Nanobody substitutions against ester cyclase

The target was ester cyclase, with this sequence: MENQKSKEELNKEVVVRWFTHFWGETVDLSIVDEIAAPDMLLKYSLHEPRNGREDIKAFMTDFRAAFPDLNFWGTADLIAEGDYVVGQWEGGGTHTGIAFGDFLAGSLPEATGRKMHFTGTTVLKVVDGKIVEEIGLDDGVTALTQLGLMKTV

The starting nanobody, numbered sequentially rather than by an antibody scheme, was: QVQLQESGGGLVQAGGSLRLSCAASEHLFWPALMGWFRQAPGKEREFVAAILVFSGDTYYADSVKGRFTISRDNAKRTQYLQMSSLKPEDTAVYYCAAGLTSDPPDDPDGYDYWGQGTQVTVSS

Backbone model:
């Protein structure tokens, strides 16, 4: 006999599948069609905001073309209340691919060989099993310094 | 690629105890479900136990209820199967499994990642 899952437990499961297939080691962008709301907002402090499934897929396609080994994983238990799920994570990748111009702070020419590894915290809003918002605050100082797009003075 | 690694198997006399452990070989992104299955020679793989990661709820096959306890150390991201009062019928290869969704906990098709298995042999 199964216990009835709370809304928060169900929302955590949505976020687990999303993070695994979108941000994890092996990307499966069909997850966007399954779990993202049609006009989902994807906003991370390192990048211009993205809106909608096609924009979000294009973002991740370009990111992984630049960083083919891109991978992020959770570092603490998910926290959920109401429609919101919060995750703490770390990860990164090595810039072995195409030139990359999506960072707000600047662009990378092709295949710099630089590696980034950083942390962040993300708040996701889940409504009726769909992610409507993903808003994250990355440790941009660490990432951009590692990539040579920022330096200490 | 995520792979699960079991440890703690071996040979034990009937009535004895063993503790199996399961950890990911690489970072496993927030599993919702962790489980154990076993397969004896000539038999189909069967459910043993599961834990729902987010609630802590546990499930057991009738054949092991009261003798086996599944637990998880969330800080270490490691799960354990404590086996007590072992019987020769418990002899099998034990597989750790993880799922991205928690429903249903006793269906092997609901698990996305599997370990290679660890042998448990209970002598009479």
């Amino acid at each position: 006999m199964e216990n009835q899952k709370s809304k928060e437990e169900l929302n955590k499961e949505v976020v687990v599948r999303w993070f695994t297939h979108f941000w994890g080691e092996t990307v499966d962008l069909s997850i966007v069609d399954e779990i993202a709301a049609p006009d989902m907002l994807l906003k991370y402090s390192l990048h211009e905001p993205r809106n909608g499934r096609e924009d979000i897929k294009a973002f991740m396609t370009d990111f992984r073309a630049a960083f083919p080994d891109l991978n992020f994983w959770g570092t603490a238990d998910l926290i959920a209340e109401g429609d919101y799920v919060v995750g703490q994570w770390e990860g990164g990748g090595t810039h072995t691919g195409i030139a990359f111009g999506d960072f707000l702070a600047g662009s990378l020419p092709e295949a710099t060989g630089r590696k980034m590894h950083f942390t962040g915290t993300t708040v996701l809003k889940v409504v009726d099993g769909k992610i409507v918002e993903e808003i994250g605050l990355d440790d941009g100082v660490t990432a951009l310094t590692q990539l040579g797009l920022m330096k200490t003075v | 690629q995520v792979q699960l690694q079991e440890s703690g198997g071996g040979l034990v006399q009937a009535g004895g105890s063993l503790r199996l452990s399961c950890a990911a070989s690489e970072h496993l992104f927030w599993p919702a479900l962790m489980g154990w299955f076993r397969q004896a020679p000539g038999k189909e793989r069967e459910f043993v136990a599961a834990i729902l990661v987010f609630s802590g709820d546990t499930y057991y096959a009738d054949s092991v209820k009261g003798r086996f306890t599944i637990s998880r150390d969330n800080a270490k991201r490691t799960q354990y199967l404590q086996m007590s009062s072992l019987k020769p019928e418990d002899t099998a290869v034990y597989y750790c499994a993880a799922g991205l969704t928690s429903d249903p906990p006793d269906d092997p098709d609901g698990y996305d990642y599997w370990g290679q298995g660890t042998q448990v042999t209970v002598s009479s």

All structures and binding outcomes described here were computed by a prediction model, not measured.

In step 1, with F54Y, predicted binding came out far weaker than for the parent sequence, at this point the starting nanobody. Binder F54, in CDR2, had rested against K12, E13 and V16 on a target helix, and the tyrosine variant could not be placed on the target with confidence. The added hydroxyl may have been hard to accommodate there, though no reliable structure was available to show it.

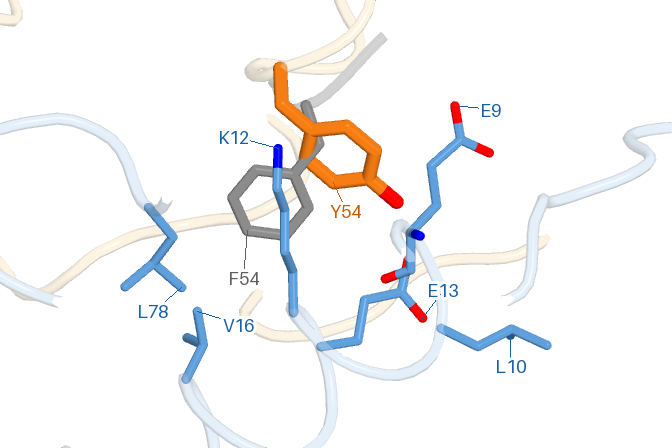
F54Y near target K12, E13 and V16, with the old side chain in gray, the new one in orange and target residues in blue. Here and below, any dashes link polar atoms that lie close in one sampled model; the description keeps to bonds found in a majority of the models.

Step 2 made the CDR1 substitution F29P, and the predicted outcome was an improvement in binding. The phenylalanine had lain across target F19, T20, F72, W73 and G74. Proline kept only T20 as a packing partner, but the binder shifted, forming a backbone-to-backbone hydrogen bond from this position to target G74 and a hydrogen bond from binder H27 to target W73. These bonds, perhaps helped by a stiffer loop, apparently outweighed the lost aromatic surface. F29P was carried forward.

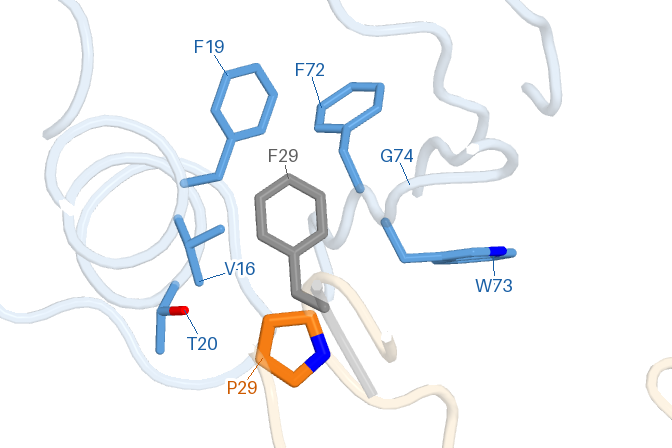
F29P with target F19, T20, W73 and G74.

Versus the parent sequence, the H27L variant of step 3 was predicted to be a much weaker binder. The CDR1 histidine had both stacked against target W73 and hydrogen-bonded to it. Leucine did neither and only grazed target E25. The binder moved, bringing its P29 against target W73 and its F54 against target G74, which evidently did not compensate.

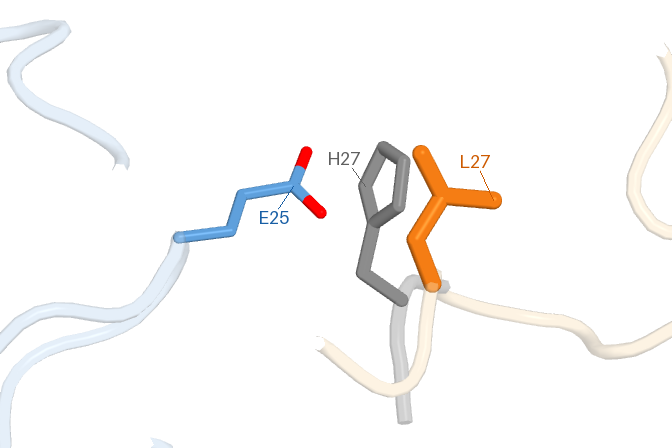
H27L near target E25, with the old binder overlaid on the new pose.

Against the target, the H27I variant of step 4 performed worse than the parent sequence in the prediction. Isoleucine also gave up the bond and the packing with target W73, and merely brushed target E25. Taken with leucine, this suggested that an aliphatic side chain could not replace a flat, polar ring here.

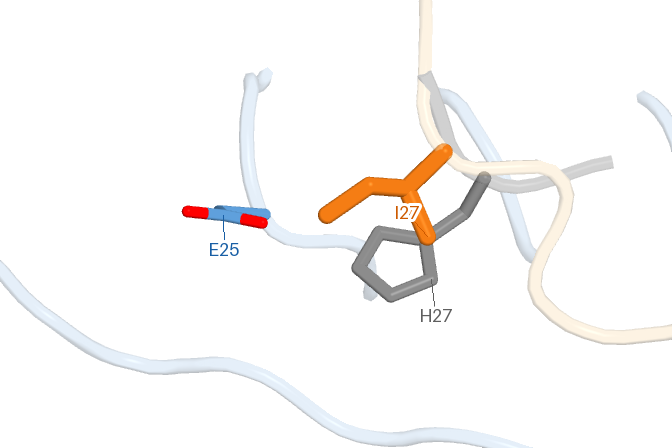
H27I near target E25, with the old binder overlaid on the new pose.

With L100F introduced in step 5, the computed affinity of the binder for the target fell. This CDR3 position leaned on target V16 as either leucine or phenylalanine, so the larger ring found no new partner. Binder F54 picked up a contact with target G74, but the contacts did not explain the decline.

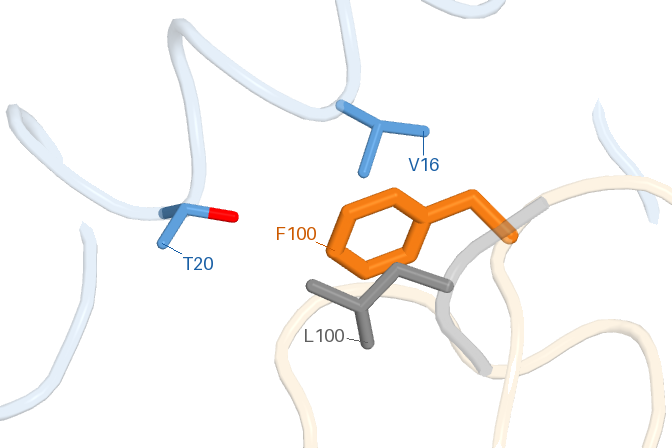
L100F beside target V16 and T20.

In step 6, the H27Y variant was predicted to bind the target less tightly than the parent sequence. Tyrosine kept a ring against target W73 and also reached target E25, but the hydrogen bond to W73 was lost. The binder shifted, placing its D112 near the like-charged target E13. Leucine, isoleucine and tyrosine had all lost that bond, suggesting that histidine's polar contact mattered as well as its shape.

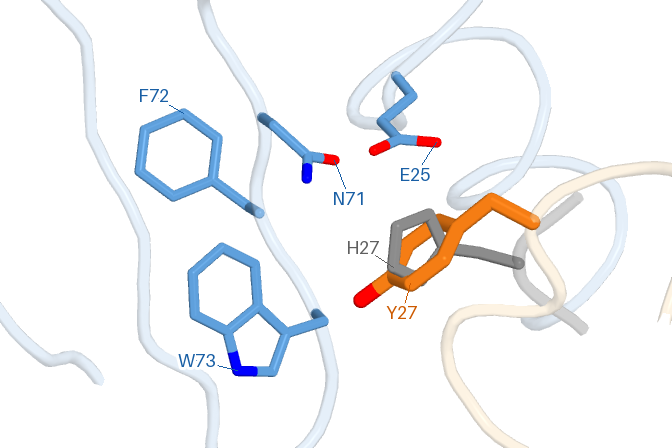
H27Y with target E25, N71 and W73, the old binder overlaid on the new pose.

In step 7, with E26D/L100K/D103T, modelled binding came out far weaker than for the parent sequence, and no dependable binding pose emerged. In the parent, binder E26 had sat near the like-charged target E25, and L100 against target V16. Binder D103 had formed a salt bridge with target K5 while lying near target E13. Losing that bridge or putting a charge beside a valine could each have been costly, but the effects could not be separated.

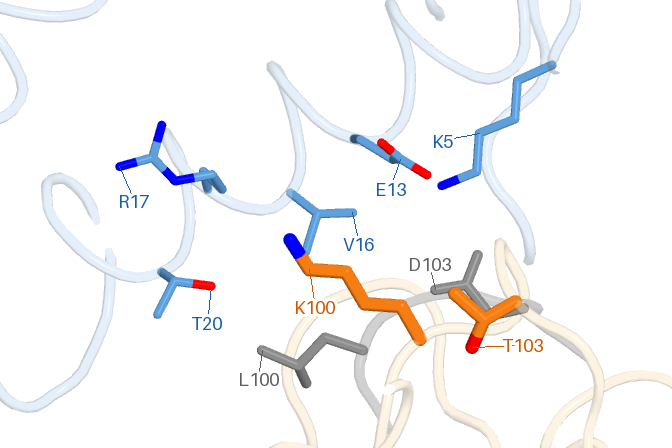
L100K and D103T near target K5, E13 and V16, with the variant overlaid on the earlier design's pose.

Step 8 made the substitution L28M, and the predicted outcome was a decline in binding. This CDR1 leucine had only skimmed target W73, and methionine made no consistent contact. Neighbouring binder H27, however, lost its hydrogen bond to W73, so position 28 may have acted indirectly by holding the loop in shape.

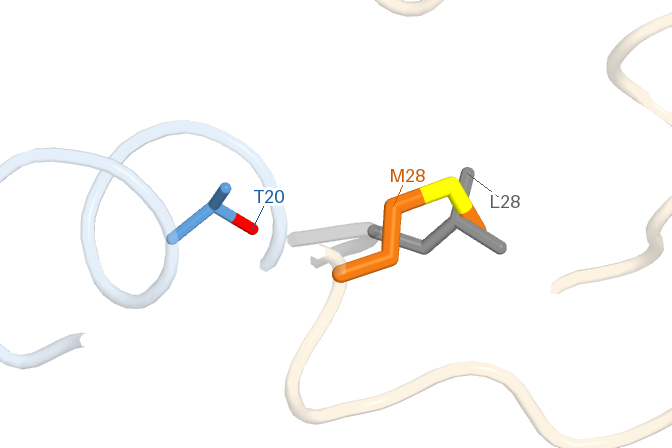
L28M near target T20, with the old binder overlaid on the new pose.

Versus the parent sequence, the P31V variant of step 9 was predicted to be a much stronger binder. The CDR1 residue itself hardly met the target, grazing G74 as proline and V16 as valine. The binder settled differently, however, with its A32 against target E13 and its F54 against target K12 and E13. Binder P29 lost its packing with target T20 and its backbone bond to G74, and binder W30 left target W89. Removing proline's backbone constraint plausibly allowed a better fit along the helix. P31V joined F29P in the parent sequence.

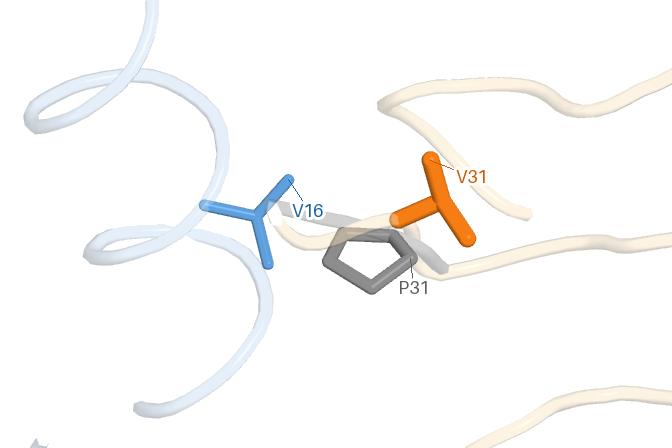
P31V near target V16, with the old binder overlaid on the new pose.

Against the target, the A32R/S55D/L100F variant of step 10 performed far worse than the parent sequence in the prediction. Binder position 32 traded its packing on target E13 for a salt bridge with target D77. Position 55 lost a faint contact with target E9, and position 100 kept target V16 but lost T20. As the binder moved, its F54 left target K12, E13 and V16 for G74 and T75. Leaving the helix probably cost more than the salt bridge returned, though no single substitution could be blamed.

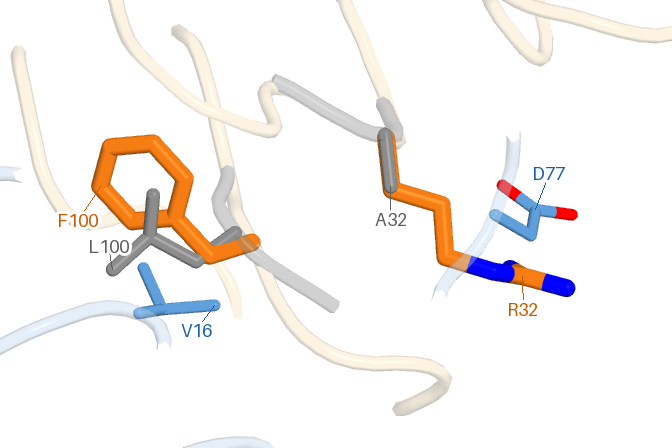
L100F and A32R with target V16 and D77, the old binder overlaid on the new pose.

With L100P introduced in step 11, the computed affinity fell sharply. Leucine had covered target V16 and T20, whereas proline reached only V16, and adjacent binder T101 came away from target R17. The short, rigid residue probably both reduced the packing and bent CDR3 unfavorably.

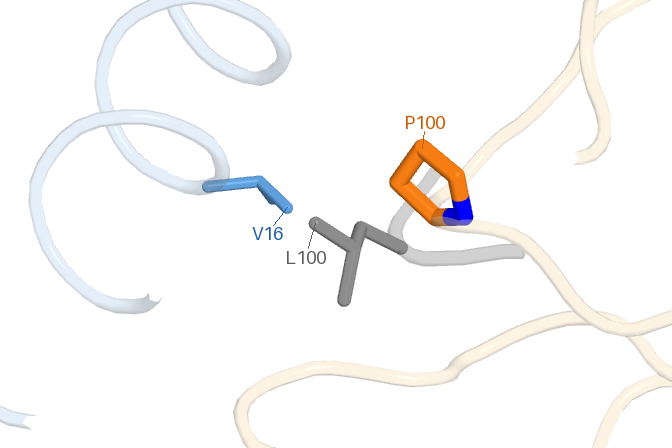
L100P beside target V16, with the old binder overlaid on the new pose.

In step 12, the L100Q variant was predicted to bind about as tightly as the parent sequence. Glutamine preserved the packing with target V16 and T20 and added a hydrogen bond to target H21. That bond may have just repaid the cost of moving a polar amide out of water. The parent sequence kept its leucine.

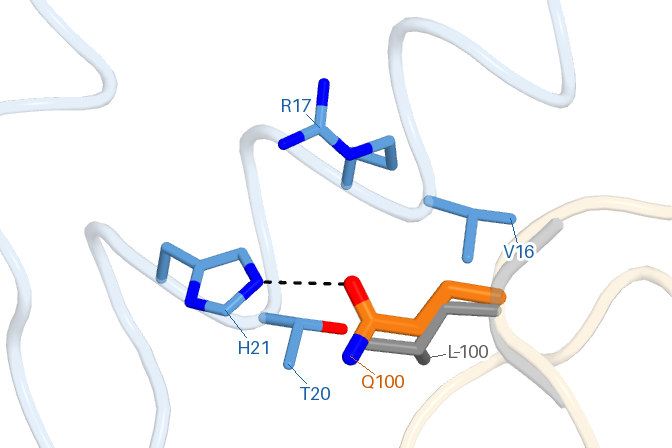
L100Q with target V16, T20 and H21.

In step 13, with T101E, predicted binding came out about equal to that of the parent sequence. Like threonine, the CDR3 glutamate lay against target R17, and it also formed a salt bridge with it. Such pairs often gain little at a protein surface, where water competes for both charges, and that may have applied here. T101E was not kept.

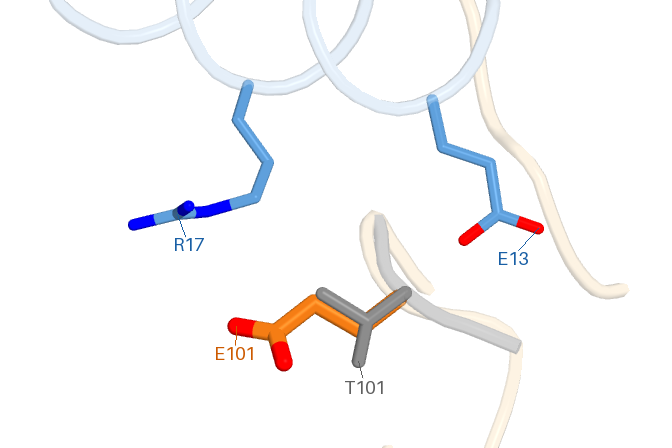
T101E with target E13 and R17.

Step 14 made the substitutions P29Y/D57E/L100Q, and the predicted outcome was an improvement in binding. Where proline had scarcely reached target T20, binder Y29 lay along target G74, T75, A76 and D77 and hydrogen-bonded to D77. Binder Q100 packed against target V16, T20 and H21 and bonded to H21, while CDR2 position 57 had no lasting contact before or after. Binder R72 lost a salt bridge to target D77, and binder R77 a hydrogen bond to the target G74 backbone. Since L100Q alone had been neutral, the tyrosine was a plausible contributor, but this step did not isolate it. All three substitutions entered the parent sequence.

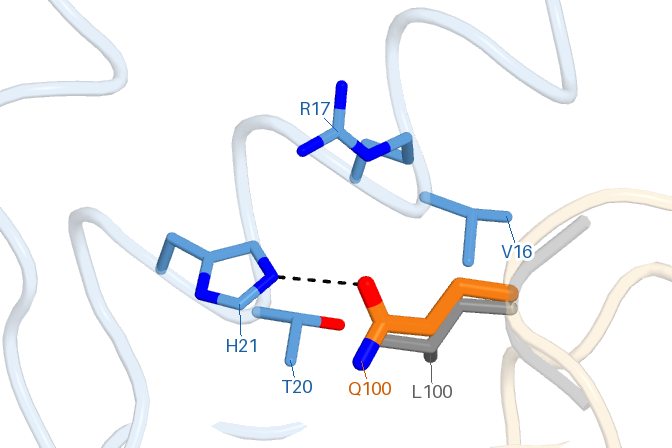
L100Q with target V16, R17, T20 and H21.

Versus the parent sequence, the Y29L variant of step 15 was predicted to be the weaker binder. Leucine lost the packing along target G74 to D77 and the hydrogen bond to D77. Binder L28 met target T75 and binder R72 regained its salt bridge with target D77, while binder F54 lost target L78. This supported a role for tyrosine, without distinguishing its ring from its hydroxyl.

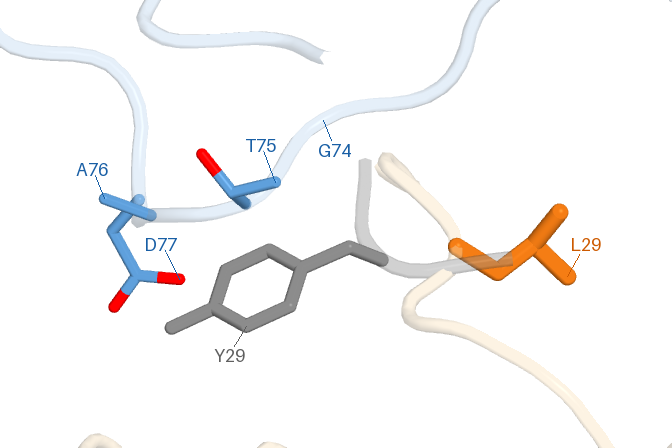
Y29L with target G74, T75, A76 and D77.

Against the target, the S102E variant of step 16 performed far worse than the parent sequence in the prediction. The CDR3 serine had hydrogen-bonded to target K5 and E13, with a further bond from its backbone to E13. Glutamate lost these and pressed a negative charge against E13. Further away, binder H27 left target W73, Y29 lost its bond to target D77, and A32 left target E13. New contacts, including a salt bridge from binder R77 to target D77, did not offset what looked like lost bonds compounded by repulsion.

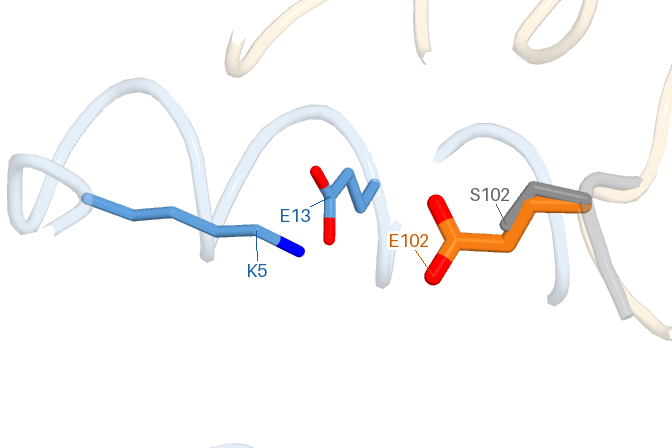
S102E with target K5 and E13, the old binder overlaid on the new pose.

With Y29F/T101K/Y113F introduced in step 17, the computed affinity fell steeply, and the model found no convincing placement for the binder. Y29F removed the hydroxyl suited to bonding with target D77. T101K put a positive charge at the position facing target R17, and Y113F altered a CDR3 residue that had only brushed target T20. The first two were plausible liabilities, but neither was tested alone.

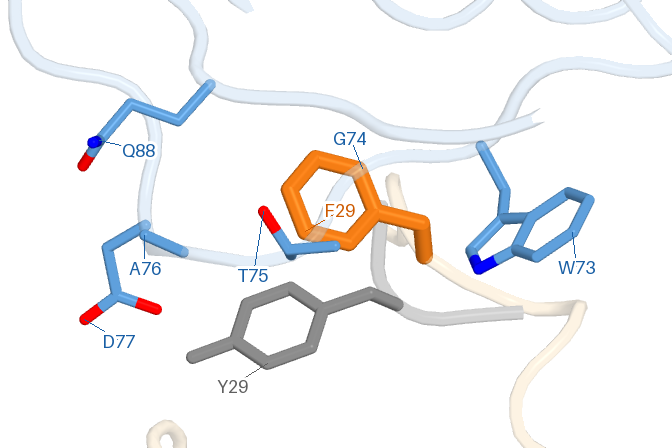
Y29F near target G74, T75, A76 and D77, with the variant overlaid on the earlier design's pose.

In step 18, the S102A variant was predicted to bind far less tightly than the parent sequence. Alanine kept none of serine's bonds to target K5 and E13. The binder shifted and, as with glutamate, lost its H27 packing, Y29 hydrogen bond and A32 packing, while gaining contacts such as a salt bridge from its E57 to target K5. Because alanine adds neither bulk nor charge, the serine hydroxyl itself appeared to be an anchor for the pose.

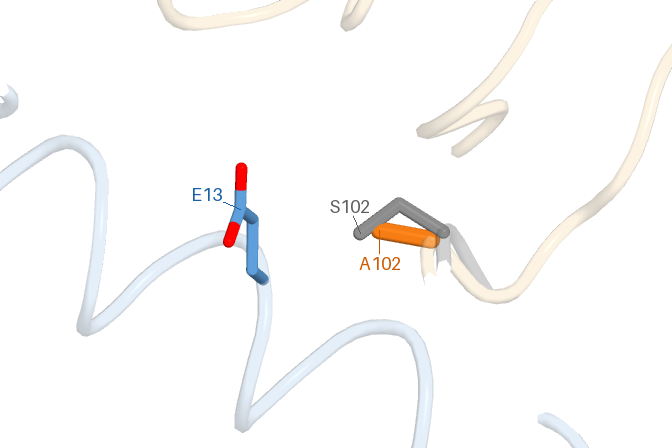
S102A near target E13, with the old binder overlaid on the new pose.

The best design was the one from step 14, carrying F29Y/P31V/D57E/L100Q relative to the start. It had a confidently modelled interface and was predicted to bind far better than the starting nanobody. Its sequence was: QVQLQESGGGLVQAGGSLRLSCAASEHLYWVALMGWFRQAPGKEREFVAAILVFSGETYYADSVKGRFTISRDNAKRTQYLQMSSLKPEDTAVYYCAAGQTSDPPDDPDGYDYWGQGTQVTVSS

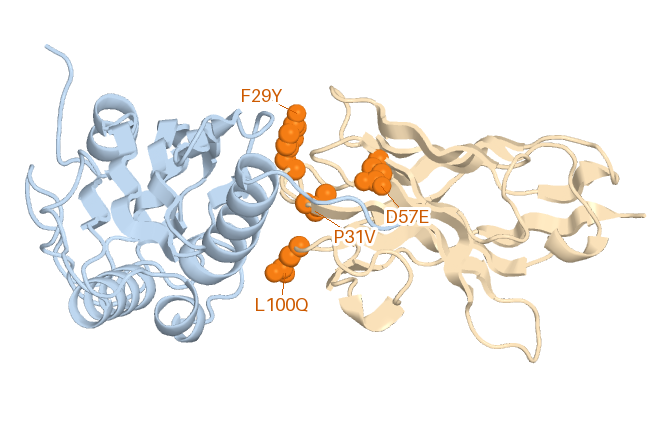
The whole final complex, with the target in pale blue, the binder in pale orange and side chains that differ from the start as orange spheres.

Along the target helix, the predictions favored a small hydrogen-bonding side chain, serine, at binder position 102 for target K5 and E13. They favored phenylalanine over tyrosine at binder 54, against target K12, E13, V16 and L78. Binder 100 suited leucine or glutamine, both able to span target V16 and T20, and binder 101 accepted threonine or glutamate beside target R17. Binder A32 rested on target E13, but was never changed alone.

On the neighbouring target strand and loops, the predictions favored histidine at binder 27, which in the final design packed against target W73 and bonded to target N71. They favored tyrosine over leucine at binder 29, along target G74 to D77. Binder W30 contacted target F19, G74, L78, G87 and Q88 and bonded to the A76 backbone, though its importance went untested. Loop shape also seemed to matter, since valine in place of proline at binder 31 gave the largest predicted gain with almost no direct contact.

The predictions argued against replacing binder H27 or S102, adding a hydroxyl at 54, methionine at 28, and proline or phenylalanine at 100. They gave little reward for a new salt bridge alone, and tended to favor designs that kept their hold on both the helix and the adjoining strand.